How does a binder grip a helical surface where aromatic and small nonpolar side chains lie among charged glutamates and lysines? It must cover the greasy parts without stranding a charge. Here the target is a tetratricopeptide repeat protein from Helicobacter pylori, and the binder is a nanobody. All structures and outcomes below come from a structural model: they are plausible predictions that no experiment has checked.

Target: MAEQDSKELILSGITIYTDKNSTRAKKYFEKACGLNDADGCIILREIYSKAITRENARESIKKALEHTATAKACKLNDAEKCKKLAEFYFKANDLKKTLEYYSKSCKLNDAKGCYALVALYNEGVAKDEKQMTESLKKACGLGLKEACDILKEQK

Starting nanobody: QVQLVESGGGSVQAGGSLRLSCAASGRTLSLYDFAWFRQAPGKERENVAVINWRDGSTYYAESVKGRFTISRDNAKNTVYLQMNSLKPEDTAVYYCAARESPFSDLADEGFYMYWGQGTQVTVSS

This is the structural model for those sequences.
Amino acid sequence: MAEQDSKELILSGITIYTDKNSTRAKKYFEKACGLNDADGCIILREIYSKAITRENARESIKKALEHTATAKACKLNDAEKCKKLAEFYFKANDLKKTLEYYSKSCKLNDAKGCYALVALYNEGVAKDEKQMTESLKKACGLGLKEACDILKEQK
Amino acid sequence: QVQLVESGGGSVQAGGSLRLSCAASGRTLSLYDFAWFRQAPGKERENVAVINWRDGSTYYAESVKGRFTISRDNAKNTVYLQMNSLKPEDTAVYYCAARESPFSDLADEGFYMYWGQGTQVTVSS
């Protein structure tokens, strides 16, 4: 109930903000944040820190909400969305979260997620050769030819 | 750890050709996509071309399609950019870059972990 109402506040705030009424839009995000909606609180923080301005508002809010939707989908075990979430953190230079979400993607049987874990071990983000080998074997077993070729090279 | 060293830059008249080389060293180059990026003065760096080391598949920016060719030589661990029909607009510093191949968005420089120092290409009218 409160969560659904807060999402409606977020959608209304986005519409108002992109129509160049940022003062009115902030009130919608303030209400959503007061209902413990993480999206509303995040958007407010970025507006106050000037990361979201009138000049960049449409794209910045869109990106923030796409990230939030991706995180929710990953929480619901969407393997592809977990892989996209890991890519977001990789570009943000948060290698700990990058590893976390590629690990989840691999656990959810995304072959490219498993292969990306191997890449992270190869780059020294983690130093667990057993886990690297298990991820590589899984990527190969899921049909990723590149992973199978690498396994042959290691012998 | 991958190290990249570009060469082959220089000055050429419009309509001319240049070939850039990127010598790569490091372990297991077959895990990587290799790319050329360029940055003209006052502009953002942009992708020019990408090659997957393992299968040789390629990608080109629209502005260079049909004029530039990316290739690699497995024996020499070298990536090439053959630039034909050069225009003054191609004037830039050209960078070789590498990324792990399972990442999305081939043209997104945010996925490239290794970069060369760059080589200048100048195309005069």

Numbering is sequential along each chain, not an antibody scheme. Replacements are always in the binder, and each trial is compared with the working design, the best so far.

## Trial 1

Binder R54, in CDR2, forms salt bridges with target D149 and E153, while Y114, in CDR3, hydrogen-bonds to target E123. What follows from R54->K and Y114->W?

Predicted affinity decreases, and the model cannot place the binder reliably. Lysine keeps the charge, so the lost tyrosine hydroxyl is a reasonable suspect.

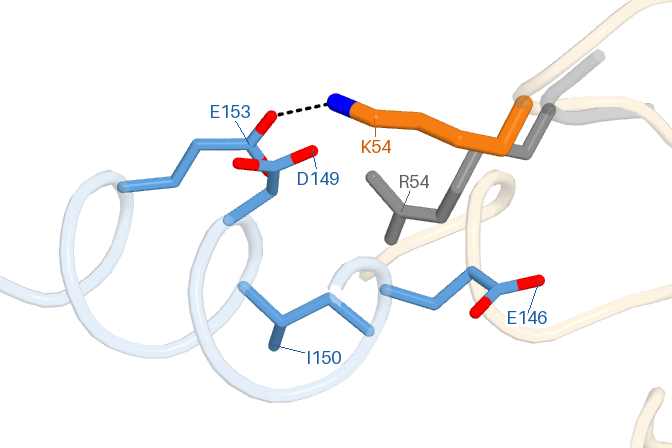
R54->K near target E146, D149 and E153, with the old side chain gray, the new orange and the target blue. In every panel, a dashed line is a polar contact in that particular model; some don't hold up in repeat predictions, and the text doesn't count them.

## Trial 2

In CDR1, S30 grazes target E153 and Y32 hydrogen-bonds to target E123; CDR3's S104 bonds to target E87 through backbone and side chain. How do S30->R, Y32->L and S104->N fare?

The variant is inferior by the score, its placement uncertain. Leucine cannot supply tyrosine's hydrogen bond, and asparagine may fit serine's place poorly.

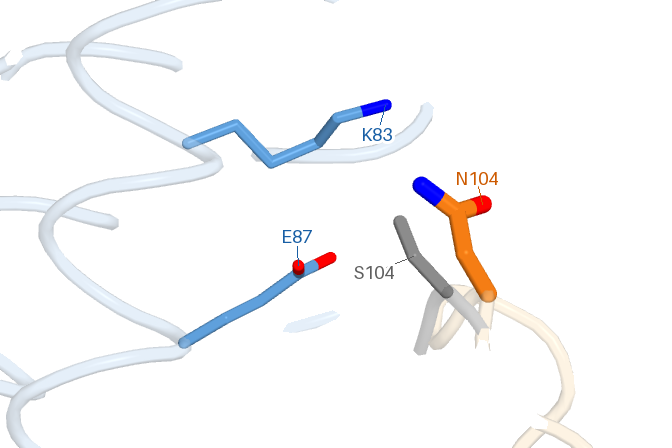
S104->N beside target K83 and E87.

## Trial 3

What about R54->Y, P102->A and G110->Y? Besides R54's salt bridges, these involve CDR3's P102, resting on target Y115 and A116, and G110, brushing target F90 and K91.

Predicted affinity is about unchanged, so the working design stays. Y54 hydrogen-bonds to target D149, A102 keeps proline's partners, and Y110 bonds to target N93 and the F90 backbone. Binder F103 trades target F90 for L120. Gains and losses may cancel.

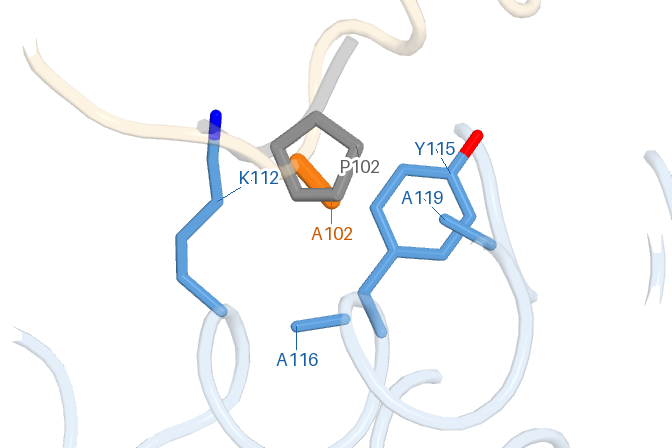
P102->A near target K112, Y115, A116 and A119.

## Trial 4

R54->L, S104->Y and G110->E alter the salt-bridging arginine, the serine on target E87 and the glycine near target K91. What is the effect?

By the model, this variant is far less likely to bind, and it has no dependable pose. A bulky ring at 104 could disrupt the bonds to E87.

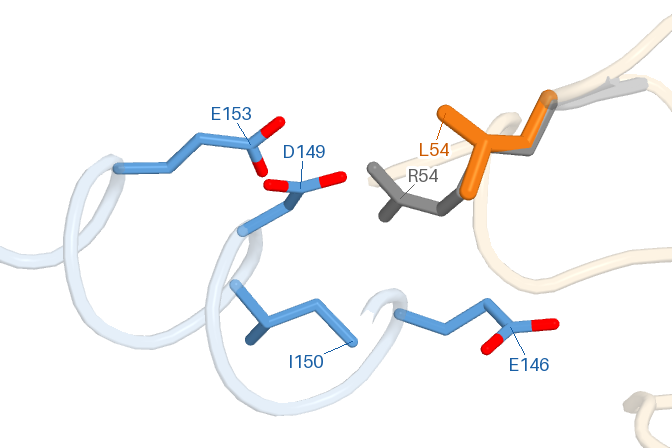
R54->L overlaid on the earlier design's pose, near target E146, D149 and E153.

## Trial 5

CDR1's R27 only skims target N122, whereas Y32 and Y114 both bond to target E123. What comes of R27->Y, Y32->V and Y114->L?

Predicted affinity decreases sharply, and no clear arrangement emerges. Removing both hydroxyls probably deprives E123 of its partners.

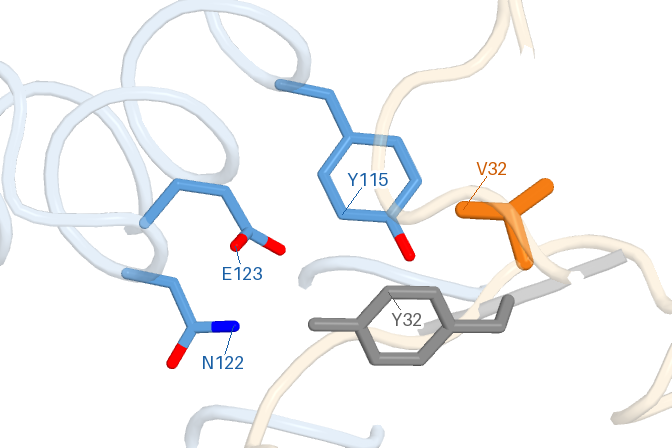
Y32->V overlaid on the earlier design's pose, near target Y115, N122 and E123.

## Trial 6

In CDR3, E100 bonds to target N122 and lies on A119, close to like-charged E123. F103 covers target F90 and Y102, M113 touches F90 and E123, and Y114 bonds to E123. How do E100->K, F103->R, M113->Q and Y114->T compare?

They are far inferior by the score, with the complex unresolved. Lysine should relieve the repulsion, but stripping nonpolar cover from F90 and losing Y114 probably cost more.

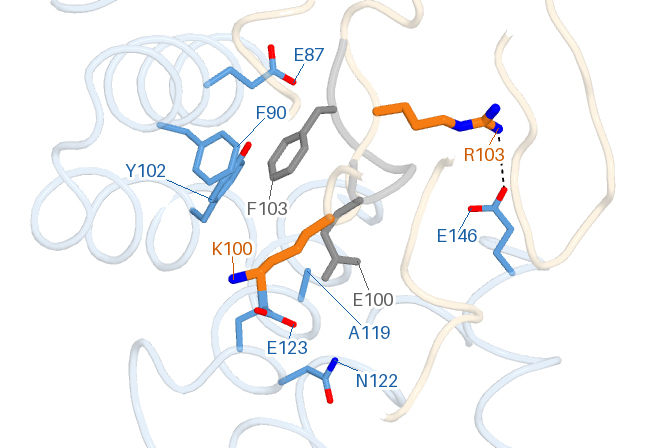
E100->K and F103->R near target F90, Y102, A119 and E123.

## Trial 7

Y32->T and Y114->L change the tyrosines on target E123, and P102->R changes the proline on target Y115 and A116. What does the model predict?

Binding becomes much less likely, with no trustworthy pose. Threonine's hydroxyl may not reach E123, and arginine may crowd the helix.

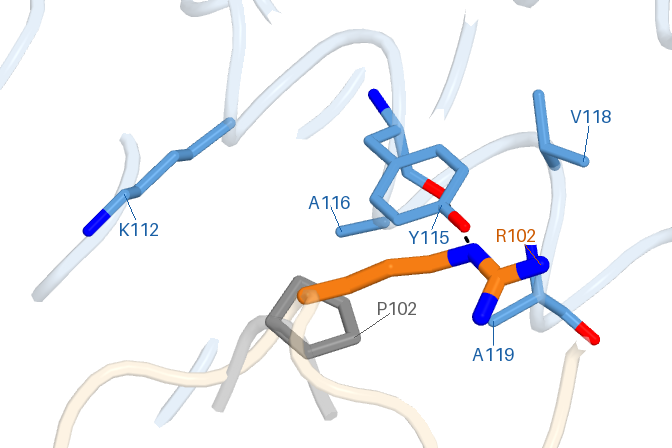
P102->R near target K112, Y115 and A116.

## Trial 8

What happens with R54->M, P102->R and S104->Y, at the contacts with target D149 and E153, Y115 and A116, and E87 respectively?

There is a large decrease in predicted affinity, and the binder's position is uncertain. Both tyrosines on E123 remain, so added bulk at 102 or 104 is a plausible cause.

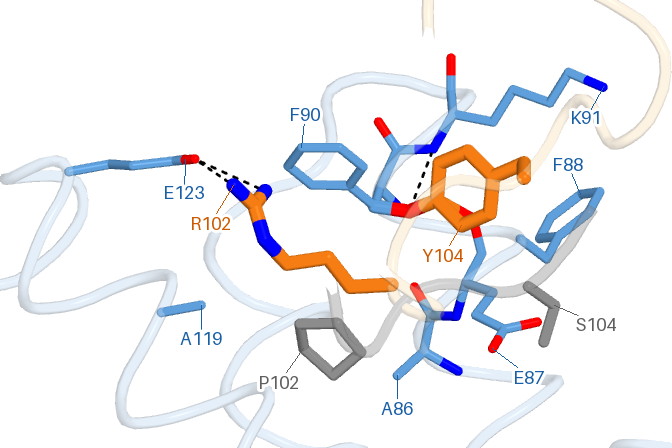
P102->R and S104->Y with target E87, F90, K91 and A119.

## Trial 9

E100 sits beside target E123, and M113 lies against target F90 and E123. What do E100->L and M113->D do?

The design is less likely to bind, by the model, which settles on no pose. One acid leaves E123's neighborhood but another arrives, possibly masking any benefit from leucine.

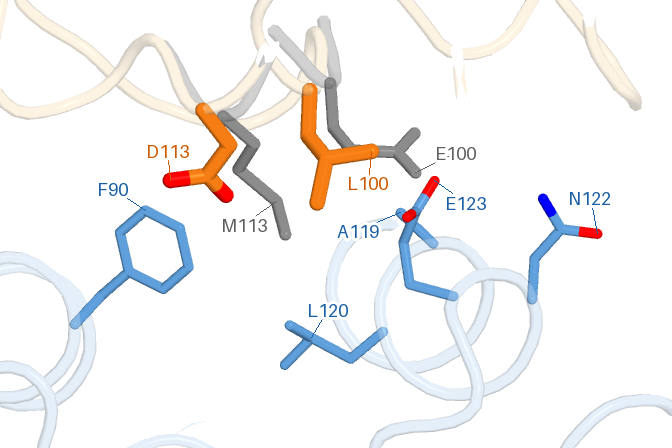
E100->L and M113->D near target F90, A119 and E123.

## Trial 10

Consider R54->S, D55->T, E100->F and A107->T. R54 holds its salt bridges, E100 adjoins target E123, and D55 and A107 have no lasting contact. Which way does the prediction move?

Predicted affinity increases, and this becomes the working design. F100 lies across target A119, L120 and E123. S54 and T55 touch target E146, T107 stays free, and S30 gains a backbone bond to target Y115. Trading a repelled acid for nonpolar packing probably helps, though no replacement is isolated. The salt bridges appear dispensable.

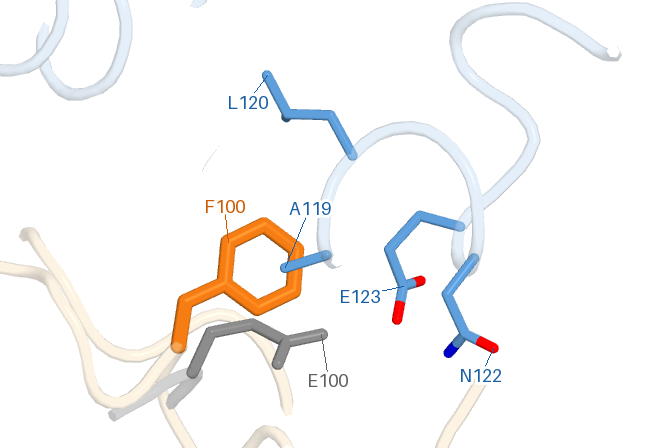
E100->F near target A119, L120, N122 and E123.

## Trial 11

CDR3's R99 has no regular target partner, and P102 now touches target K112, Y115 and A116. What results from R99->M and P102->A?

The pair is superior by the score and is carried forward. M99 still has no partner, and A102 touches only A116. The contacts do not explain the gain.

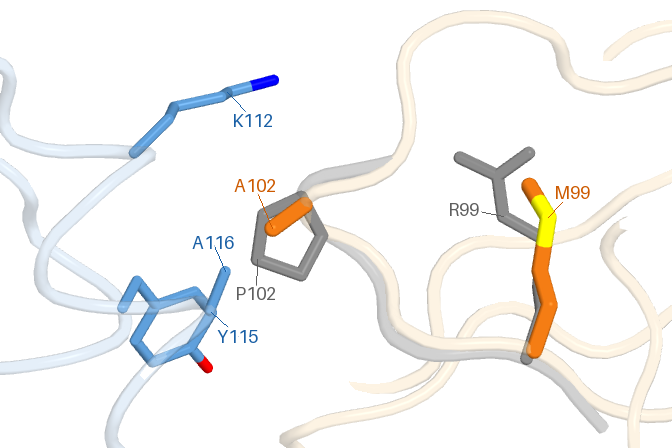
P102->A and R99->M with target K112, Y115 and A116.

## Trial 12

T55 touches target E146, A102 meets A116, S104 bonds to E87, and F111 covers E87, F90 and K91. Where do T55->D, A102->L, S104->N and F111->P lead?

They make binding far less likely by the model, leaving no credible pose. Proline removes a broad aromatic contact and may distort CDR3, though all four replacements could contribute.

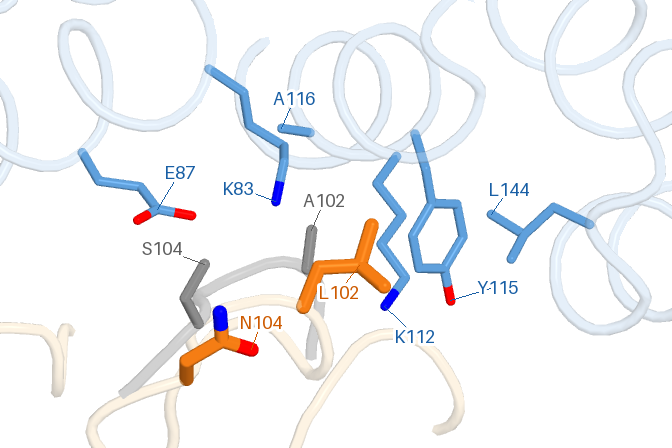
A102->L and S104->N near target E87, Y115 and A116.

## Trial 13

CDR1's D33 and CDR3's L106 make no steady target contact, and G110 just reaches target F90 and K91. How do D33->A, L106->P and G110->D perform?

The variant is more likely to bind, by the model, and becomes the working design. D110 rests against K91, where opposite charges may help, although trial 4's glutamate brought no rescue. A33 and P106 remain without partners, so any effect of theirs is probably indirect.

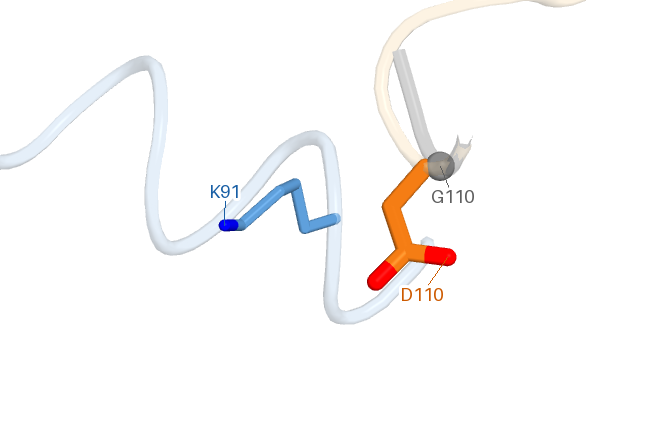
G110->D beside target K91.

## Trial 14

A33 has no partner, S54 and T55 touch target E146, and D110 meets target K91. What is the effect of A33->N, S54->R, T55->D and D110->G?

Predicted affinity decreases. R54 touches E146 without regaining its salt bridges, D55 loses contact, and G110 only brushes the target. Binder S30 and L31 also lose target Y115 and I150, respectively. An acid at 55 may suit this acidic region poorly.

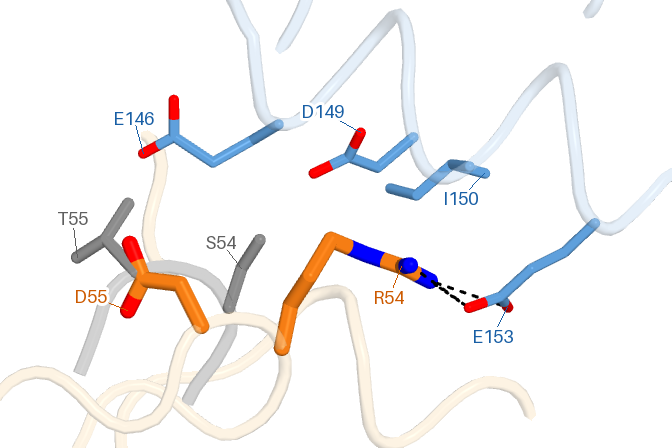
S54->R and T55->D near target E146, D149 and E153.

## Trial 15

CDR1's L31 nestles among target Y115, V118, N122 and I150, while F100 covers target A119, L120 and E123. What do L31->M and F100->Y bring?

The result is inferior by the score. Y100 bonds to N122 and E123 but leaves L120, and M31 gives up Y115 and V118 for A119. Binder Y32 loses its bond to E123. New hydrogen bonds apparently fail to repay the displaced contacts.

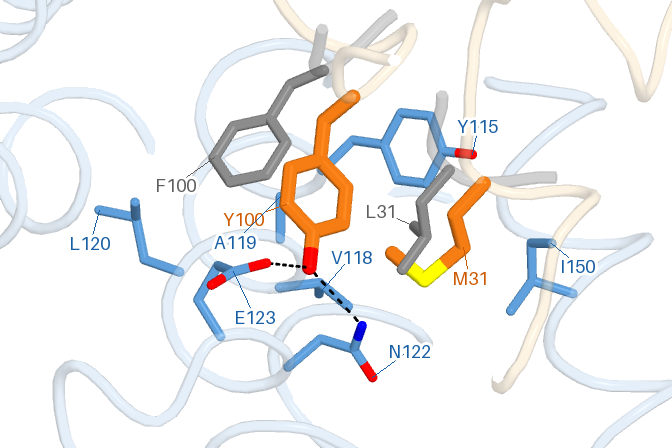
L31->M and F100->Y near target Y115, L120, N122 and E123.

## What this target wants

The best design comes from trial 13 and retains the replacements of trials 10 and 11. Its predicted affinity is far above the start's, and its interface is modelled with confidence.

Final nanobody: QVQLVESGGGSVQAGGSLRLSCAASGRTLSLYAFAWFRQAPGKERENVAVINWSTGSTYYAESVKGRFTISRDNAKNTVYLQMNSLKPEDTAVYYCAAMFSAFSDPTDEDFYMYWGQGTQVTVSS

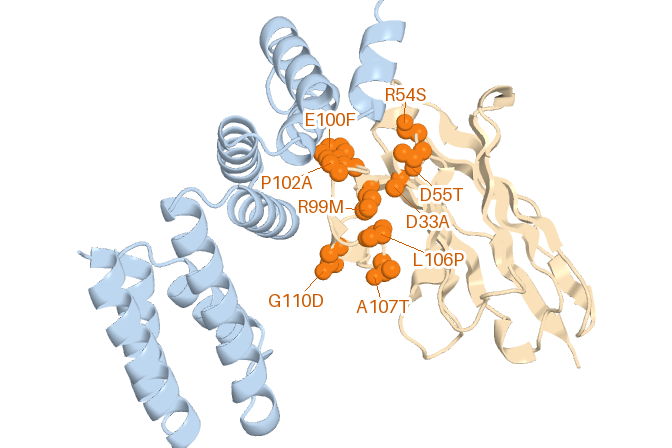
The final complex, target pale blue and binder pale orange, with side chains that differ from the start as orange spheres.

Because replacements came in groups, individual roles are inferred. The predictions favor nonpolar cover: binder F103, F111 and M113 around target F90, F100 over target A119 and L120, and L31 against target Y115, V118 and I150. They also favor well-placed polar partners: binder Y32 and Y114 for target E123, S104 for target E87, and the acids D108 and D110 by target K91. Small residues suit binder 102, against target A116, and 54 and 55, against target E146.

They disfavor bulk at binder 102 or 104, loss of either tyrosine on E123, and acids at binder 55, 100 or 113. Extra hydrogen bonds or salt bridges do not by themselves raise predicted affinity.